User: The target is the HTH-type transcriptional regulator Xre, from Streptococcaceae.

Target sequence: MVTSKIFFKRLRKLRFRYGLTQNELAEIIGIKRNTYSDWENGKTEPSFENLIKLADLFEVSLDCLLGRE

Starting nanobody, numbered sequentially: QVQLVESGGGLVQAGGSLRLSCAASRRNDNIVAMAWFRQAPGKEREFVAKIAIRLGYTTYGDSVKGRFTISRDKGKNTVYLQMDSLKPEDTAVYYCAAGEYRDIGDDPSDYDYWGQGTQVTVSS

In silico complex, binder last:
């Protein structure tokens, strides 16, 4: 519950740190822009596979990405 | 403050090539993206190309895709624009821009720092 709310904010902050639009980030990880937008807006959550892609891309742990750190 | 200085502009014949450089006066770790814009007389400033610094991911305006390449020099505060297959409609003042943390895309208002511009003139 707290992790989900922190995840959306942290995801957006990481995207900003990397200088990417939602469209660009979606293209990098191989999904549709509206799928990525739904993650950032809290409508849906990424699969485990996509969580790992995001963590690898941003060079952060899953604990960091999910707000447990 | 970061100052951006463009160089490499000039006069070139259609079909030719030019390489623009943009050097930042000092390192700024908060800069996350750099871009090129251009402005022809009587027109609005047009997005040309963007590079997301950390990943090296590049994005291009439709009118230059396939002909222009943006790149950066790792370890230096320098961004390049290689312009190939130049056309008279590419004639413009080319501006380098840099942006700090935010949603940075193809809108000039997304960018915090601007160079003075370098003239590119493509003759037919």

All structures and binding changes here are computed predictions, not laboratory measurements.

Would A33I/A52V/D103E/D110L be expected to raise or lower the nanobody's binding?

Reply: Lower it sharply, most likely. The larger I33 and V52 pack against target G19 and L20, and E103 keeps the salt bridge to target R15. But binder K50 loses its hydrogen bond to the G19 backbone and binder Y57 leaves L20, suggesting crowding around this target loop.

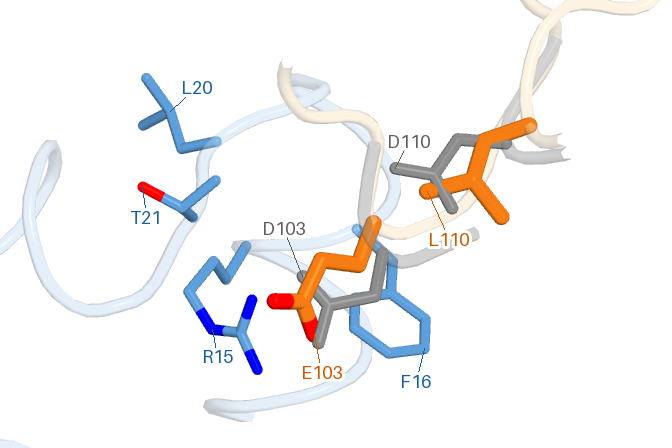
D103E and D110L with target R15, F16, L20 and T21; old side chains are gray, new ones orange and target residues blue. Here and below, any dashes link polar atoms that lie close in one sampled model; some don't hold up in repeat predictions, and the text doesn't count them.

User: With A33I alone, would the binder lose grip?

Reply: Yes, its predicted grip loosens greatly. Like alanine, this CDR1 isoleucine only grazes target G19, and binder K50 again loses its backbone hydrogen bond. The added bulk may disturb that bond.

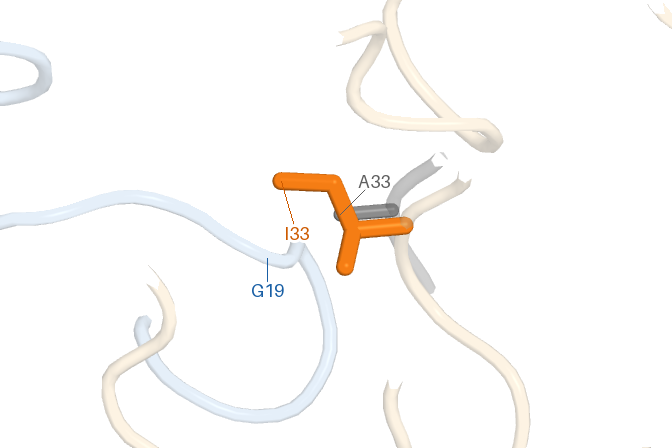
A33I beside target G19.

User: Would V32E/K50D/Y57N make the complex more or less stable?

Reply: Far less stable, by prediction, with no reliable binding pose. Originally, V32 rests on target R17 and G19, K50 pairs with target E24, and Y57 covers target L20, E24 and I28. Aspartate at 50 would plausibly repel E24, though the replacements cannot be judged separately.

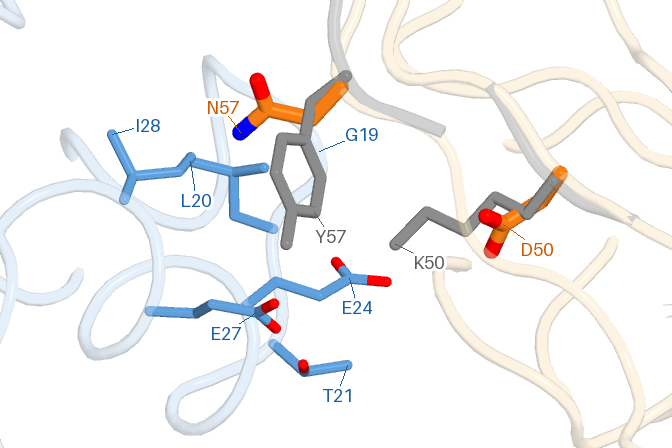
Y57N and K50D, overlaid on the earlier pose, near target G19, L20, E24 and I28.

User: Would R54I be expected to raise or lower binding?

Reply: Raise it, most likely, making this the best design so far. In CDR2, arginine hydrogen-bonds to target Y18 but sits near the like charge of target R17. Isoleucine packs against both, and shedding the repulsion probably outweighs the lost bond.

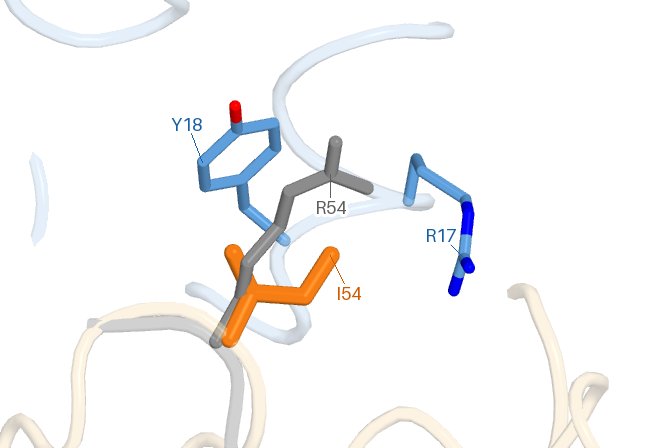
R54I beside target R17 and Y18.

User: Would adding G56S/D103E/D107E/D110Y cost it grip?

Reply: No, its predicted grip tightens, and all four carry forward with I54. E103 keeps aspartate's contacts with target R15 and F16, while the other three show no persistent contact. Binder A52 now packs on target G19, and binder Y101 hydrogen-bonds to the target's K13 backbone. The loops may settle better, but no single replacement can take the credit.

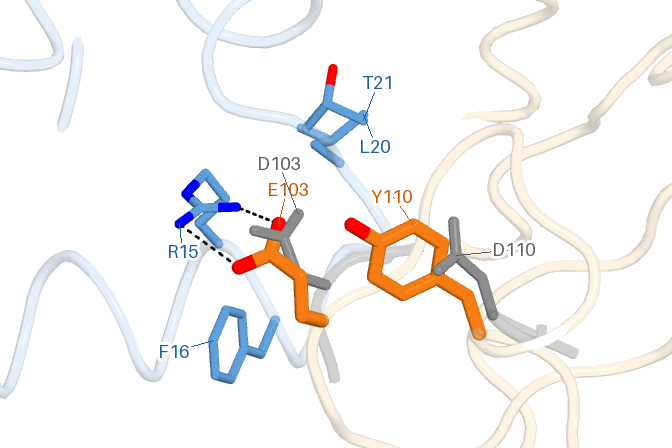
D103E and D110Y near target R15, F16, L20 and T21.

User: On this background, would A33I make the complex more or less stable?

Reply: Less stable, the prediction says. I33 still only brushes target G19. Binder I104 gains packing there, but binder K50 again loses its hydrogen bond to G19, which may matter more.

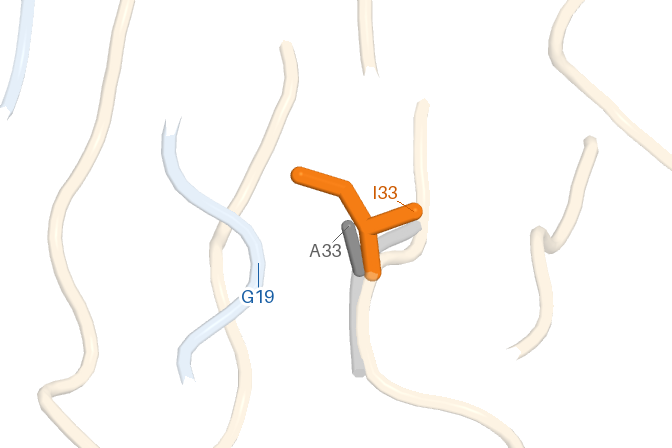
A33I next to target G19.

User: Against the best design so far, is I54L/T59Q/G105S predicted to raise or lower binding?

Reply: Lower it a great deal, most likely. Leucine keeps isoleucine's packing on target R17 and Y18, and position 105 still only skims target T21. Glutamine loses T59's hydrogen bond to target E24, and binder Y101 slips off target K13. The longer side chain at 59 is a suspect, though not tested alone.

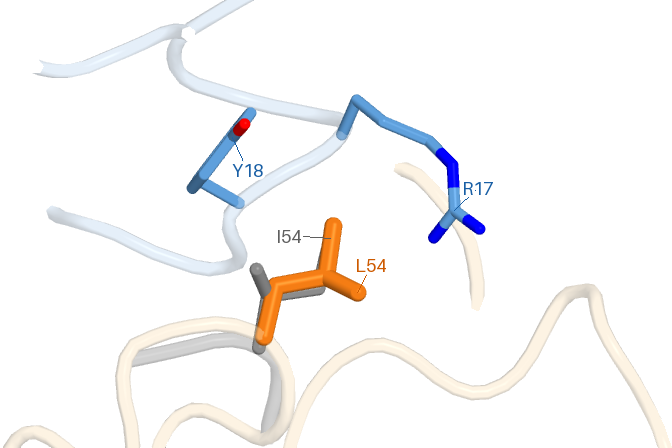
I54L beside target R17 and Y18.

User: Would Y57M weaken its grip?

Reply: Yes, the modelled grip loosens. Methionine still covers target L20, E24 and I28 but loses tyrosine's hydrogen bond to target E27. This CDR2 position seems to need a polar tip as well as a hydrophobic body.

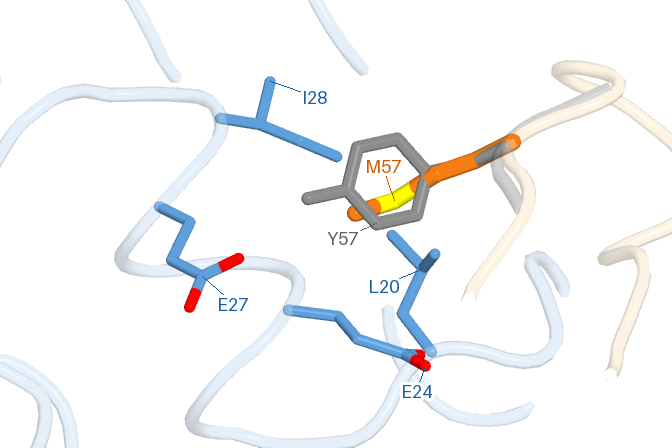
Y57M among target L20, E24, E27 and I28.

User: Is the complex more or less stable with I54M/Y101I/G105N?

Reply: Less stable, as computed. M54 keeps target Y18 but leaves R17, and N105 has no lasting contact. In CDR3, I101 still packs on target F16 and R17 but loses tyrosine's packing and hydrogen bond at K13, probably for lack of reach and a hydroxyl.

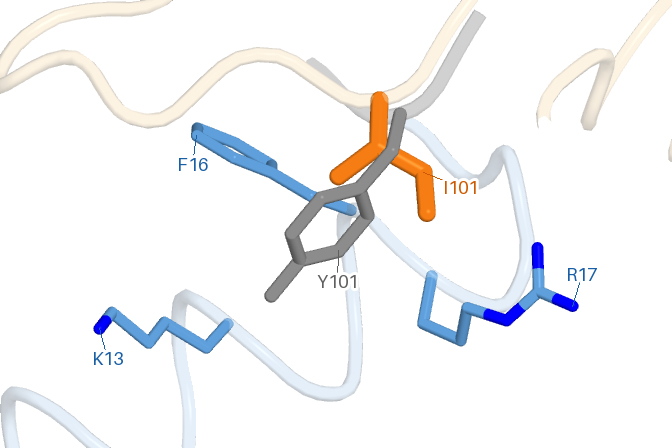
Y101I with target K13, F16 and R17.

User: What would V32Q/A52S/Y57R do to predicted binding?

Reply: Lower it severely, most likely; no dependable pose emerges. V32 and A52 sit against target G19, and Y57 against target L20 and I28. Polar or charged replacements plausibly suit these nonpolar contacts poorly.

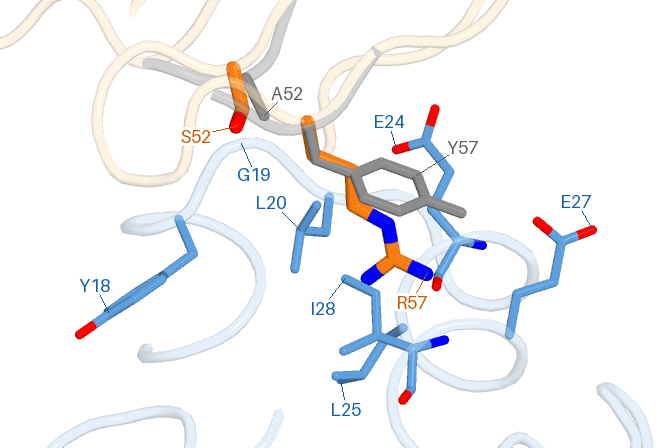
Y57R and A52S, overlaid on the earlier pose, near target G19, L20, E24 and I28.

User: Would reverting with I54R lose grip?

Reply: Yes, the grip is predicted to loosen. Arginine packs on target Y18 but not R17, and binder A52 comes away from target G19. This supports an uncharged side chain next to the positive R17.

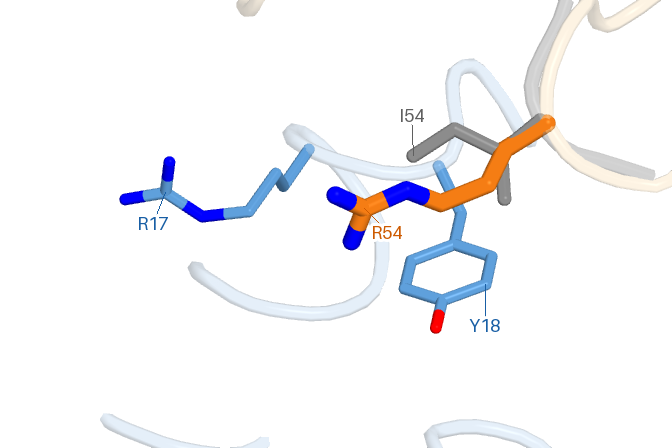
I54R beside target R17 and Y18.

User: Would R102K make the complex more or less stable?

Reply: About equally stable in the prediction, so it is not kept. Both positive side chains only graze target F16. Binder Y101 loses its contacts with target K13 at no evident cost, so those may be dispensable.

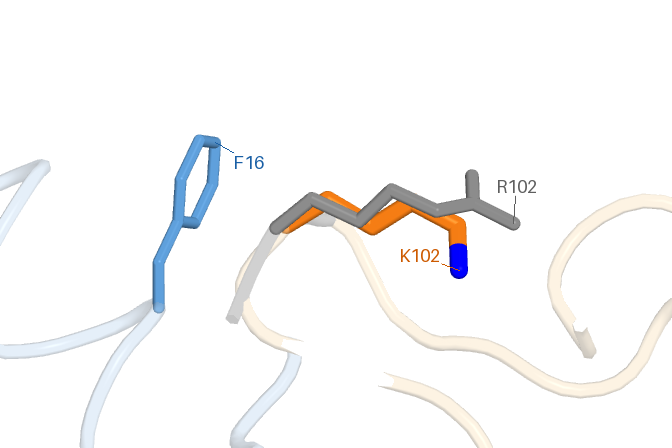
R102K beside target F16.

User: Would D29Y/I54E/Y101D/E103M be expected to raise or lower binding?

Reply: Lower it heavily, most likely. Y29 makes no stable contact, E54 leaves target R17, D101 gives up most of tyrosine's packing on target F16 and R17, and M103 cannot form the salt bridge to target R15. Adding acids near a basic surface apparently does not make up for these losses.

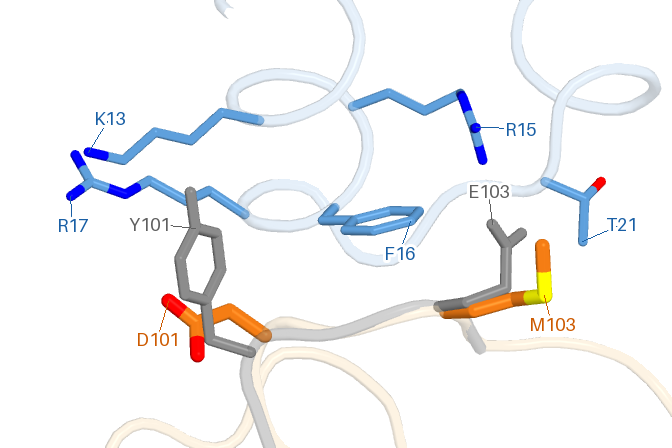
Y101D and E103M near target K13, R15, F16 and R17.

User: Would the binder lose grip with V32I/A52G/L55I/R102S?

Reply: Yes, its predicted grip loosens drastically, leaving no trustworthy pose. The replacements alter V32 and A52 against target G19, and L55 against target Y18 and L57. Each change there is modest, so the fit may depend on exact shape.

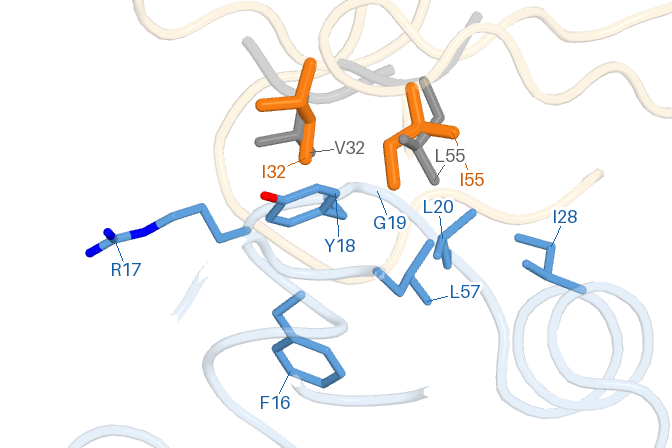
V32I and L55I near target R17, Y18, G19 and L57.

User: Is the complex more or less stable with V32I alone?

Reply: Less stable, by prediction. Isoleucine keeps valine's packing on target R17 and G19, but binder A52 loses G19 and binder Y101 loses target K13. The extra carbon may push neighboring loops away.

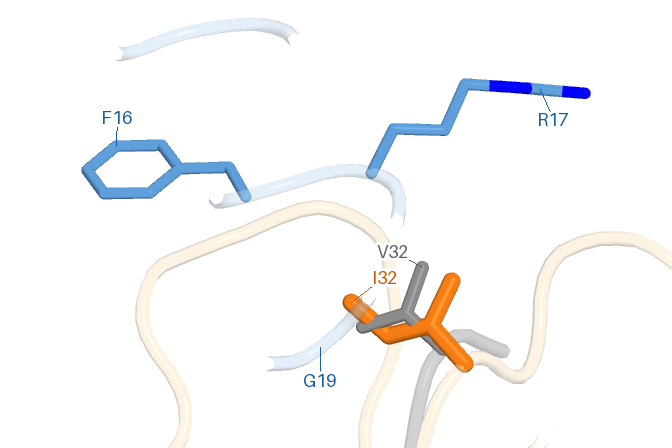
V32I with target F16, R17 and G19.

User: Is V32T/A52V/I104S predicted to raise or lower binding?

Reply: Lower it markedly, most likely, and the pose becomes uncertain. All three positions border target G19. Threonine adds polarity, valine adds bulk and serine removes a hydrophobic side chain, so any of them could contribute.

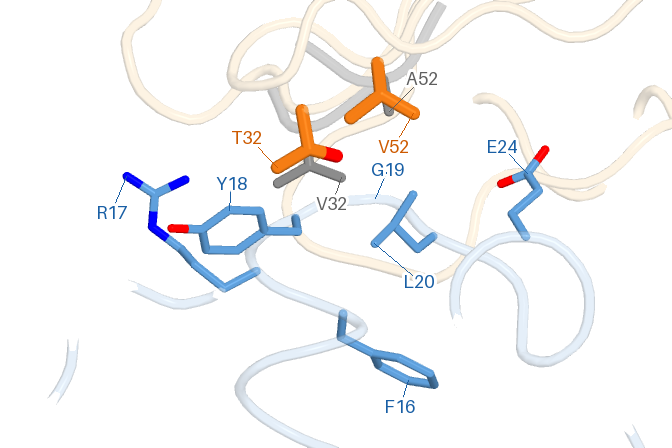
V32T and A52V near target R17, Y18, G19 and L20.

User: Would N30S/A52G/I54R/R102S cost grip?

Reply: Yes, the computed grip loosens greatly. G52 lacks the methyl group that meets target G19, and R54 brings positive charge back beside target R17, both plausible costs. Positions 30 and 102 make little or no contact before or after.

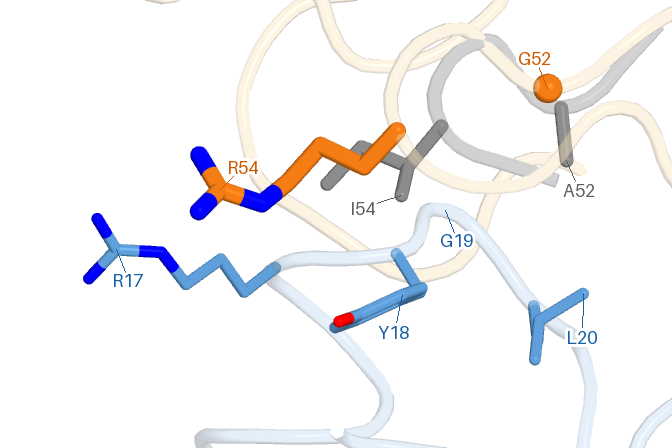
I54R and A52G near target R17, Y18, G19 and L20.

User: Would N30R/V32I/K50L/I54L make the complex more or less stable?

Reply: Much less stable, as modelled, with no convincing pose. Leucine can provide neither K50's salt bridge to target E24 nor its hydrogen bond to the G19 backbone. That is a likely cause, although V32I is already unfavorable alone.

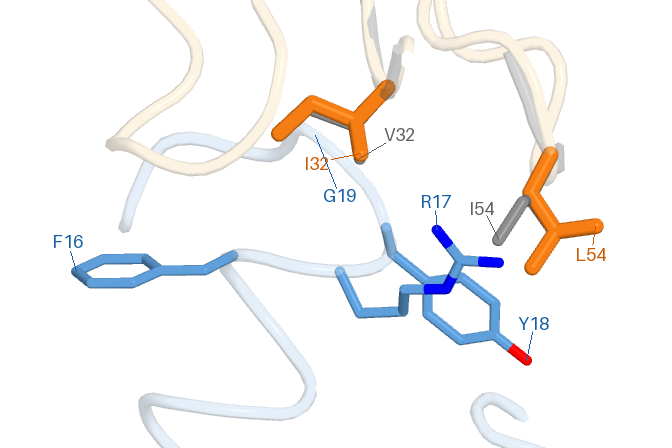
V32I and I54L, overlaid on the earlier pose, near target F16, R17, Y18 and G19.

User: Would A33I/R102Q/Y111K be expected to raise or lower binding?

Reply: Raise it, most likely, and this becomes the best design so far. I33 now packs on target G19 while binder K50 keeps its hydrogen bond. Binder E103 gains a salt bridge to target K13, and T59 packs on target E24, although I54 leaves target R17 and Y101 leaves K13. Q102 and K111 make no steady contact. Since A33I alone is unfavorable, its partners may help indirectly, but the contacts do not show how.

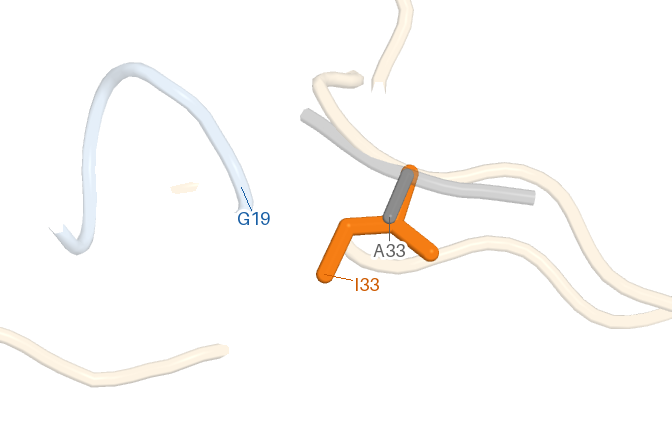
A33I alongside target G19.

User: Which design is best overall?

Reply: That last one, predicted to bind far better than the start. It carries A33I/R54I/G56S/R102Q/D103E/D107E/D110Y/Y111K.

Final sequence: QVQLVESGGGLVQAGGSLRLSCAASRRNDNIVIMAWFRQAPGKEREFVAKIAIILSYTTYGDSVKGRFTISRDKGKNTVYLQMDSLKPEDTAVYYCAAGEYQEIGDEPSYKDYWGQGTQVTVSS

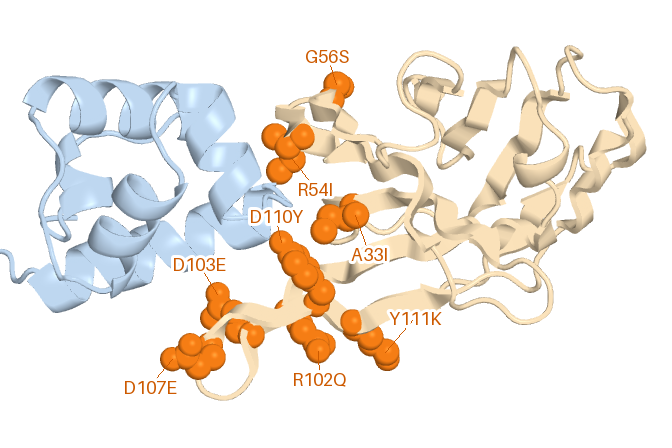
The final complex, with the target pale blue, the binder pale orange and side chains that differ from the start as orange spheres.

User: What does this target want from a binder?

Reply: The predictions favor a close fit around target G19, with binder V32 and a small A52 packed against it and K50 linking its backbone to target E24. In CDR2, they favor hydrophobic I54 and L55 on target Y18, Y57 covering target L20 and I28 while bonding to E27, and T59 bonding to E24.

In the final model, CDR3 places Y101, P108 and Y110 against target F16. Its acidic residues meet the target's basic helix: E103 pairs with K13, D106 with K9 and K13, and E107 with R12.

The predictions disfavor arginine at binder position 54, isoleucine at 32 and methionine at 57. Designs replacing K50, A52, T59 or Y101 also fare worse, though always with other changes present. Isoleucine at 33 is favored only together with R102Q/Y111K, so bulk near G19 has to be judged in context.